# Comparing antibody variants against a 4,5-dioxygenase

The target is a 4,5-dioxygenase from Pseudomonadota: MIPADPARRSGESPAVESWHAHVYFDAATRDAAWALRERIVATFGAAMQMGRFHERPVGPHPRWSYQVAFKPEEFARIATWLALHHDGLDVFLHPNTGDALTDHRDRAIWIGRSHVLDLAVLGG

The starting antibody Fv, numbered sequentially along each chain: VH: EVQLVQSGAEVKKPGSSVKVSCKASGYTFSSYYISWVRQAPGQGLEWMGEIEPKYGPTYYAQKFQGRVTITADESTSTAYMELSSLRSEDTAVYYCARSMIDTPVLDYWGQGTLVTVSS VL: NFMLTQPHSVSESPGKTVTISCTRSSGSFLIHELQWYQQRPGSAPTTVIYRVDERPSGVPDRFSGSIDSSSNSASLTISGLKTEDEADYYCQSTDDRGRLIVFGGGTKLTVL

Predicted structure:
Amino acid sequence: MIPADPARRSGESPAVESWHAHVYFDAATRDAAWALRERIVATFGAAMQMGRFHERPVGPHPRWSYQVAFKPEEFARIATWLALHHDGLDVFLHPNTGDALTDHRDRAIWIGRSHVLDLAVLGG
Amino acid sequence: EVQLVQSGAEVKKPGSSVKVSCKASGYTFSSYYISWVRQAPGQGLEWMGEIEPKYGPTYYAQKFQGRVTITADESTSTAYMELSSLRSEDTAVYYCARSMIDTPVLDYWGQGTLVTVSS
Amino acid sequence: NFMLTQPHSVSESPGKTVTISCTRSSGSFLIHELQWYQQRPGSAPTTVIYRVDERPSGVPDRFSGSIDSSSNSASLTISGLKTEDEADYYCQSTDDRGRLIVFGGGTKLTVL
């Protein structure tokens, strides 16, 4: 018996429309997170969009955070810079493909320690 | 389609309070903030405060601190704004508007609620 | 705290181009924290530009936004003016942390 043809994984990956990087912090690391935020703005300027500085958990994020949004062509430059300069803060990166649950659950990239997300808020 | 439907017009006496409701539909209520903005007759837009429905109000404008209370009920997808110690200068159209968590854009607005404060 | 200053009124003829300015009085003016709203008489505001220069779906491409960091100001530009563009226009920003939302005073656009 010849096994069925191995499932050809067709083909089209979803398009990545943008990336988010979430810099995680807490009350003890608030000043370090703010300083990193200022360096990100100074380094990348209009190549990214800087989100609000949340001093509380928001959405699926279990820590205080802020979001850096950028286009796929900036990924190599911004992700590399964050890997080198995150100053011990944890960073959660995910693509945006139109499937928020899958993007956060299955396509996460972590710089530093990973965290457990509140995925229930994405289930809708 | 995203909709924000507000309660009807109110006439109030000075010193009383008003509570305006804003019922949201067409999106996941807990995934966005709700802002409240007012506009006195012939005047500009004035932001009052906002709420994160799951966690409570985020910030109030200093002008309204102590007089405004913004609340939300996730089970009914409804936000409320209560303004106390009303005076004639509080006569305005009060809007609710949905805002994104990370980009502070007010992308959908309610139809507005006229509150008239007169003796 | 800071203020956003707009001209009180502007006017221009149909088919022409108008620019409405918005100047931040203090603090850093970040391009991704600026929105523009249109309000027609008797109606709620609607977003015409967000994040400085992005248009929501359904807004014509004759609406455009820009920023001039040297003067800490932003501009809404409306080309090919139509009589339906006659409205009040508000810029909106936040403080650096994104906590407090502030509107400009508004600009009345008259199309004559």

Every structure and outcome here is a model's prediction, not an experimental result.

## Heavy K54Q, Y59Q and D102Y

Is it true that these edits would leave the starting design's binding unaffected?

Prediction: No, binding would drop. Heavy Y102 keeps the aspartate's backbone hydrogen bond with target R52 and lies against target H22, H54, V58, H61 and Q67, but hydrogen-bonds to H61 instead of H54. Heavy K54Q removes a salt bridge to target D118, light E54 loses its bond to target Q49, and heavy position 59 makes no lasting contact either way. The wider packing apparently fails to offset the losses, though no single edit can be blamed. The starting design remains the incumbent.

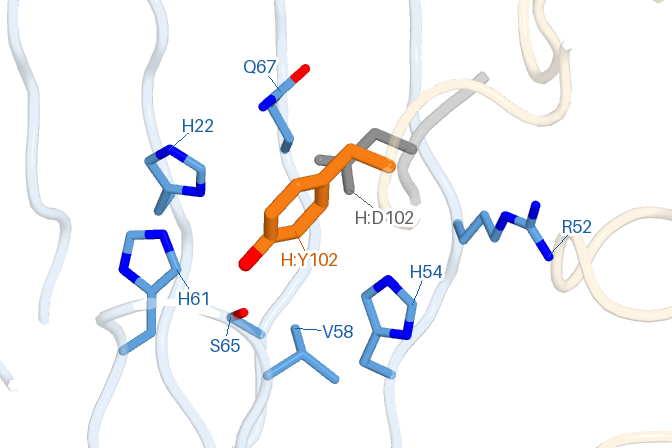
Heavy D102Y, with the old side chain in gray, the new one in orange and target residues including R52, H54, H61 and Q67 in blue. In every panel, a dashed line is a polar contact in that particular model; only those that persist from model to model count as bonds in the text.

## Heavy P57L and light V52R

Would you classify binding after these edits as increased, decreased or unchanged?

Prediction: Increased. Neither original residue holds a contact. Now heavy L57 rests against target R56, and the long side chain of light R52 reaches the backbone of target M48 with a hydrogen bond. Elsewhere, heavy D102 bonds to target Q67, light L30 meets target G45 and light R51 adds a backbone bond to target Q49, while heavy K54 loses its salt bridge. Either edit could explain the gain, and both are carried forward.

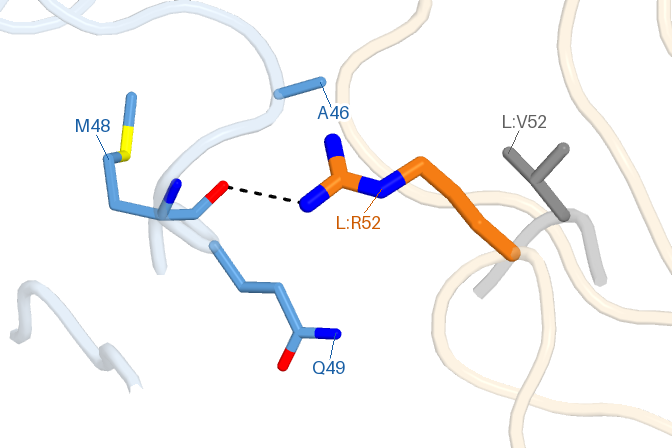
Light V52R with target A46, M48 and Q49.

## Heavy T103L

Rank heavy T103L against the incumbent: which is expected to bind more strongly?

Prediction: The incumbent binds more strongly. Threonine and leucine both merely graze target R52 from this CDR-H3 position, so the contacts do not explain the decline. Heavy T103 stays.

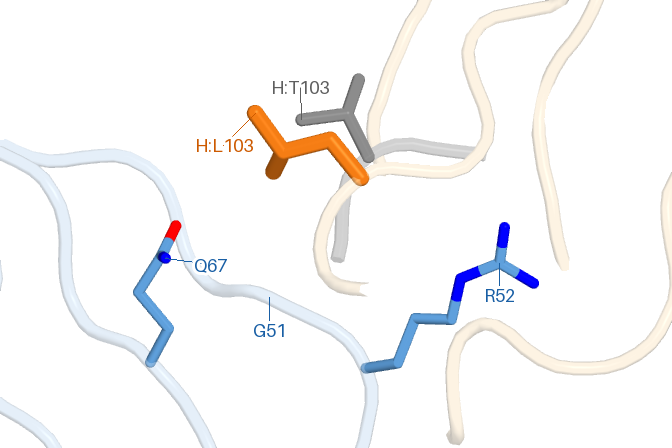
Heavy T103L with target G51, R52 and Q67.

## Heavy I101S

Would you rate heavy I101S as positive, negative or null for predicted affinity?

Prediction: Negative, most likely. Isoleucine in CDR-H3 makes a backbone hydrogen bond to target R52 and leans on target V58. Serine keeps that bond and adds one to target H54, but gives up the V58 contact, while heavy D102 loses its bond to target Q67. Nonpolar packing against the valine seems worth more than another polar contact, and heavy I101 is retained.

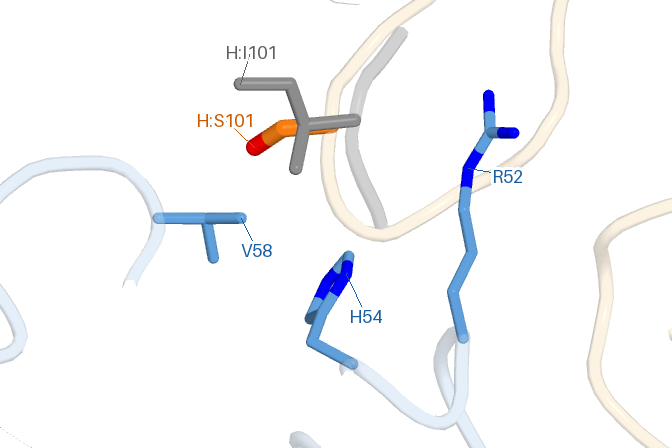
Heavy I101S with target R52, H54 and V58.

## Heavy E50Q and light H32L

Is binding preserved, improved or reduced following these edits?

Prediction: Preserved. Neutral glutamine at heavy position 50 only brushes target R52, where glutamate forms a salt bridge. Light position 32 has no stable contact as histidine or leucine. Heavy D102's bond to target Q67 and light R51's backbone bond to target Q49 also disappear. The salt bridge appears dispensable, at least in this pairing. Neither edit is kept.

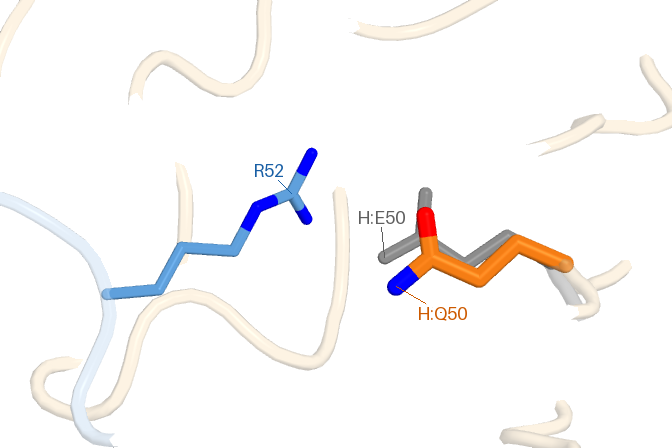
Heavy E50Q with target R52.

## Heavy L57V and T103D

Would this variant bind more weakly than the incumbent, or more strongly?

Prediction: Probably neither; they are roughly equal. Heavy V57 still touches target R56, suggesting that a smaller nonpolar side chain can serve here. Heavy D103 makes a backbone hydrogen bond to target R52, which threonine only skims. Light E33 gains contact with target Q49, and heavy D102 loses its bond to target Q67. These shifts may balance out, and the incumbent stands.

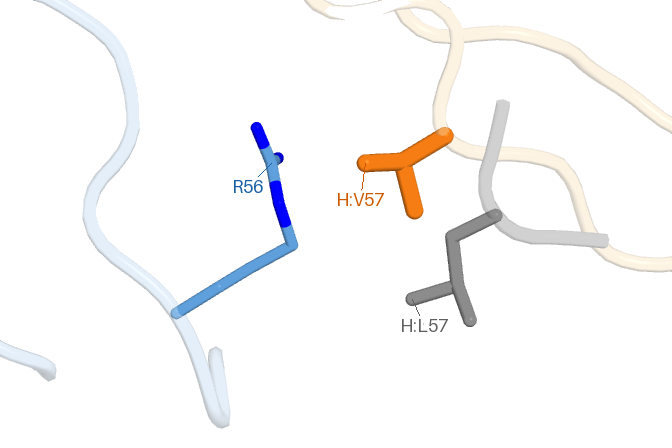
Heavy L57V with target R56.

## Heavy M100N, light R52N and light R99H

Is it true that these edits would leave binding unaffected?

Prediction: No, binding would fall. Heavy N100 preserves the backbone bond to target R52, but the shorter light N52 no longer reaches the backbone of target M48. Light R99H exchanges a salt bridge with target E55 for packing against target R52 and a bond to the backbone of target F53. Light E33 again meets target Q49, and heavy D102's bond to target Q67 lapses. Losing the arginine contacts is a plausible cause, though the edits cannot be separated. All three are dropped.

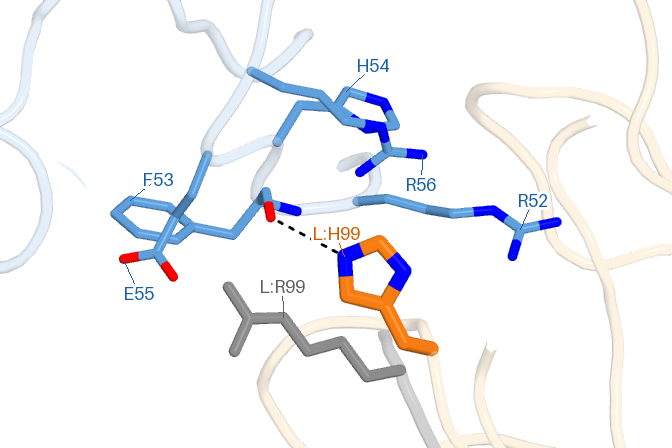
Light R99H with target R52, F53, H54, E55 and R56.

## Heavy S99A, heavy D102L and light R97Q

How would you classify binding after these edits: increased, decreased or unchanged?

Prediction: Greatly decreased. In the incumbent, heavy S99 hydrogen-bonds to target R52, and heavy D102 bonds to target H54 and Q67 while pairing with the R52 backbone. Light R97 lies against target W34 and F53 and pairs with the F53 backbone. The variant cannot be placed reliably on the target, so its contacts are unknown. Removing two polar CDR-H3 side chains while shortening one in CDR-L3 may weaken too many anchors at once. The incumbent is unchanged.

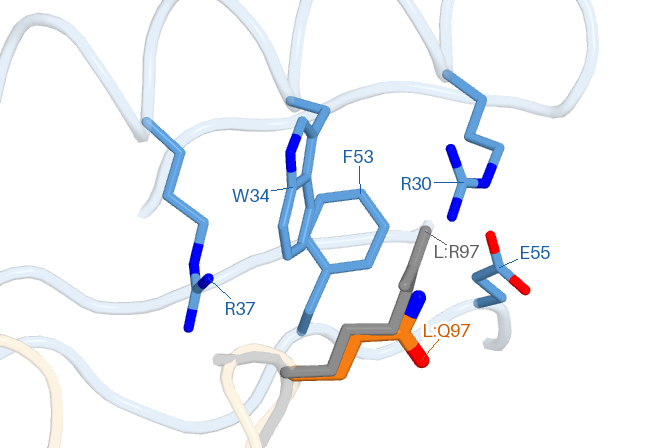
Light R97Q with target R30, W34, R37, F53 and E55.

## Heavy Y33D

Which ranks higher for predicted binding, heavy Y33D or the incumbent?

Prediction: The incumbent. The CDR-H1 tyrosine sits against target R52, and aspartate replaces that packing with a salt bridge. Light E33 gains contact with target M50, but heavy L57 leaves target R56, and the bonds from heavy D102 to target Q67 and from light G98 to target R52 vanish. With heavy E50 already supplying a countercharge, the target arginine may benefit more from a broad aromatic surface than from another acid. Heavy Y33 stays.

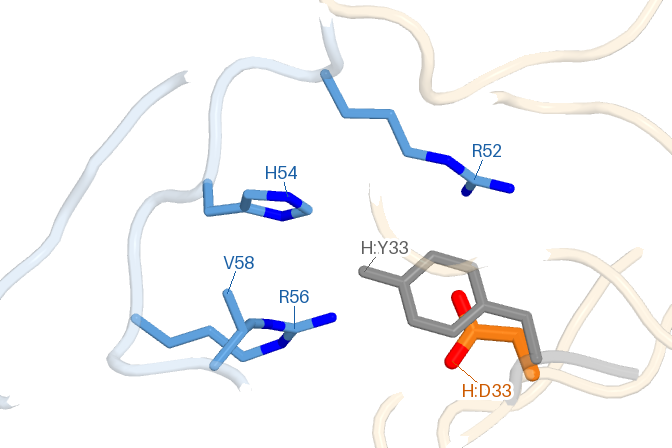
Heavy Y33D with target R52, H54, R56 and V58.

## Light R51W and R99S

Is this pair positive, negative or null for predicted affinity?

Prediction: Null, most likely. Light W51 lies against target Q49 and A69 but lacks the arginine's hydrogen bonds to Q49, and light S99 forfeits the salt bridge to target E55. Light E54 gains a salt bridge with target K71 and light E33 meets target Q49, while heavy D102 loses its bond to target Q67. Gains may offset losses, and neither edit is adopted.

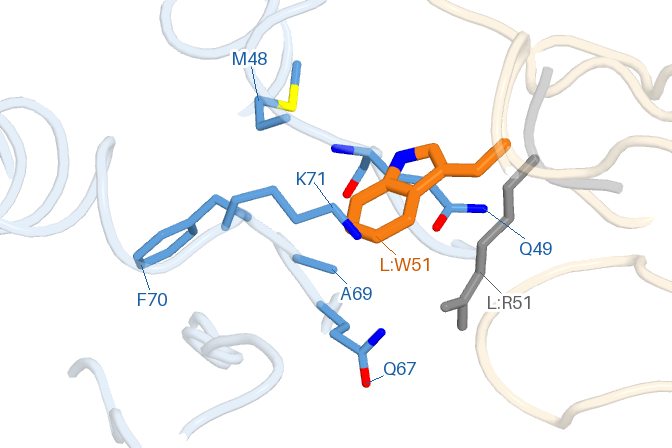
Light R51W with target residues including Q49, A69 and K71.

## Light H32V, E33D and R97F

Following these edits, is binding preserved, improved or reduced?

Prediction: Improved. Light F97 keeps the arginine's packing against target W34 and F53 and its backbone pairing with F53. Light V32 just reaches target R37, where histidine holds no contact, and light D33 skims target Q49, where glutamate skims both Q49 and M50. Light R52 and R99 gain bonds to the backbones of target A46 and F53, respectively. A phenyl ring plausibly suits this aromatic patch better than a flexible, charged side chain, but its contribution is not isolated. All three edits enter the incumbent.

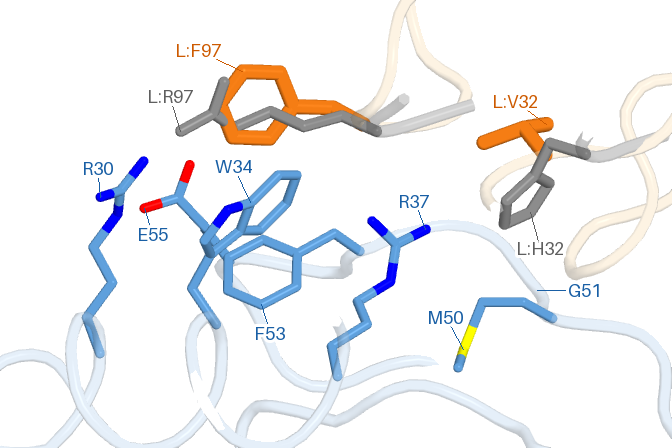
Light R97F and H32V with target residues including W34, R37, M50 and F53.

## Heavy E52F

Would the heavy E52F variant bind more weakly than the incumbent, or more strongly?

Prediction: More strongly, most likely. This CDR-H2 position trades a salt bridge with target R56 for packing against target V58, and nearby heavy Y55 gains a hydrogen bond to the backbone of target P57. Charged groups pay a price for shedding water, so covering a nonpolar valine may yield more than the ion pair does. Heavy F52 is carried forward.

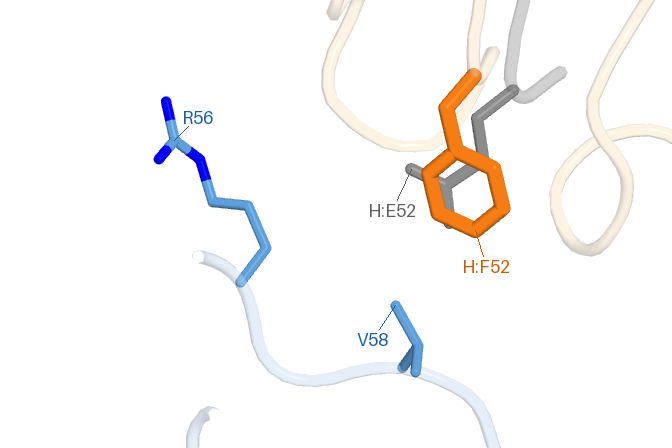
Heavy E52F with target R56 and V58.

## Light F97Y

Is it true that light F97Y would leave binding unaffected?

Prediction: Yes, essentially unaffected. Both rings rest against target W34 and F53, and the backbone pairing with F53 persists. The added hydroxyl appears to contribute little, so light F97 stays.

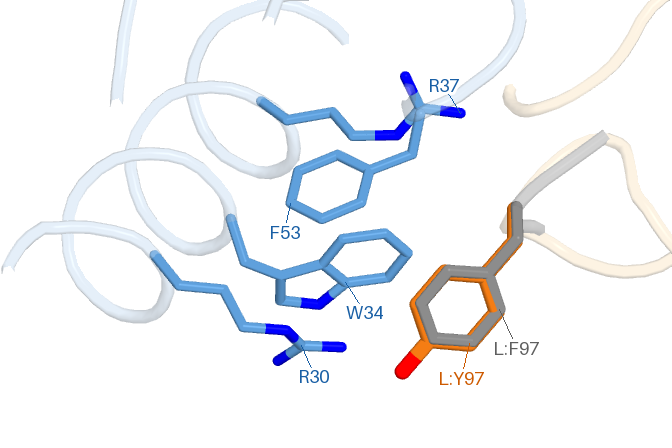
Light F97Y with target R30, W34, R37 and F53.

## Heavy E50W and light I31R

Should binding after this pair be classed as increased, decreased or unchanged?

Prediction: Sharply decreased. Heavy W50 loses the salt bridge to target R52 and finds no lasting contact in return. Light I31 sits loosely by target R37, V41 and M50. Arginine there makes a backbone bond to target R37 and a salt bridge with target E38, but also brings positive charge close to R37. Since the variant carrying heavy E50Q holds level, tryptophan's bulk or the charge repulsion seems a likelier cause than the lost bridge alone. Neither edit is kept.

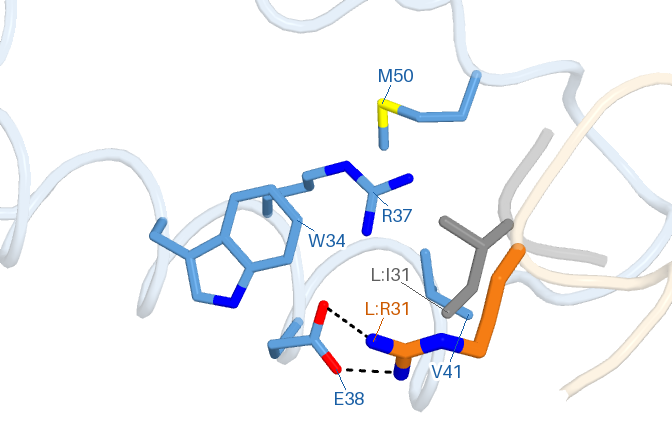
Light I31R with target W34, R37, E38, V41 and M50.

## The overall best design

The final incumbent carries heavy E52F and P57L with light H32V, E33D, V52R and R97F, and is predicted to bind far better than the start.

Its sequence: VH: EVQLVQSGAEVKKPGSSVKVSCKASGYTFSSYYISWVRQAPGQGLEWMGEIFPKYGLTYYAQKFQGRVTITADESTSTAYMELSSLRSEDTAVYYCARSMIDTPVLDYWGQGTLVTVSS VL: NFMLTQPHSVSESPGKTVTISCTRSSGSFLIVDLQWYQQRPGSAPTTVIYRRDERPSGVPDRFSGSIDSSSNSASLTISGLKTEDEADYYCQSTDDFGRLIVFGGGTKLTVL

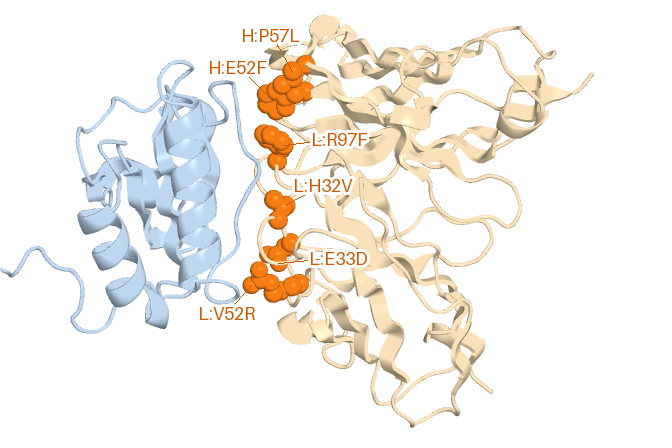
The whole final complex, with the target in pale blue, the binder in pale orange and side chains that differ from the start as orange spheres.

## What this target wants from a binder

The predictions favor surrounding target R52. Heavy Y33 supplies an aromatic surface, heavy E50 a countercharge and heavy S99 a hydrogen bond, while heavy positions 100 to 102 and light G98 add backbone bonds. The small, polar heavy D102 also engages target H54 and Q67. Both variants that replace it fare worse, although each carries other edits.

On either side, the predictions favor nonpolar packing: heavy I101 and F52 against target V58, and phenylalanine or tyrosine at light position 97 against target W34 and F53. A long hydrogen-bond donor at light position 52 appears to suit the backbone of target A46 and M48, though that evidence comes from combined edits.

They disfavor serine at heavy 101, aspartate at heavy 33, leucine at heavy 103, and the combination of a bulky heavy 50 with a positive light 31 beside target R37. A new salt bridge is no guarantee of better predicted binding: at heavy positions 33 and 52, an aromatic ring outranks an acid that forms one.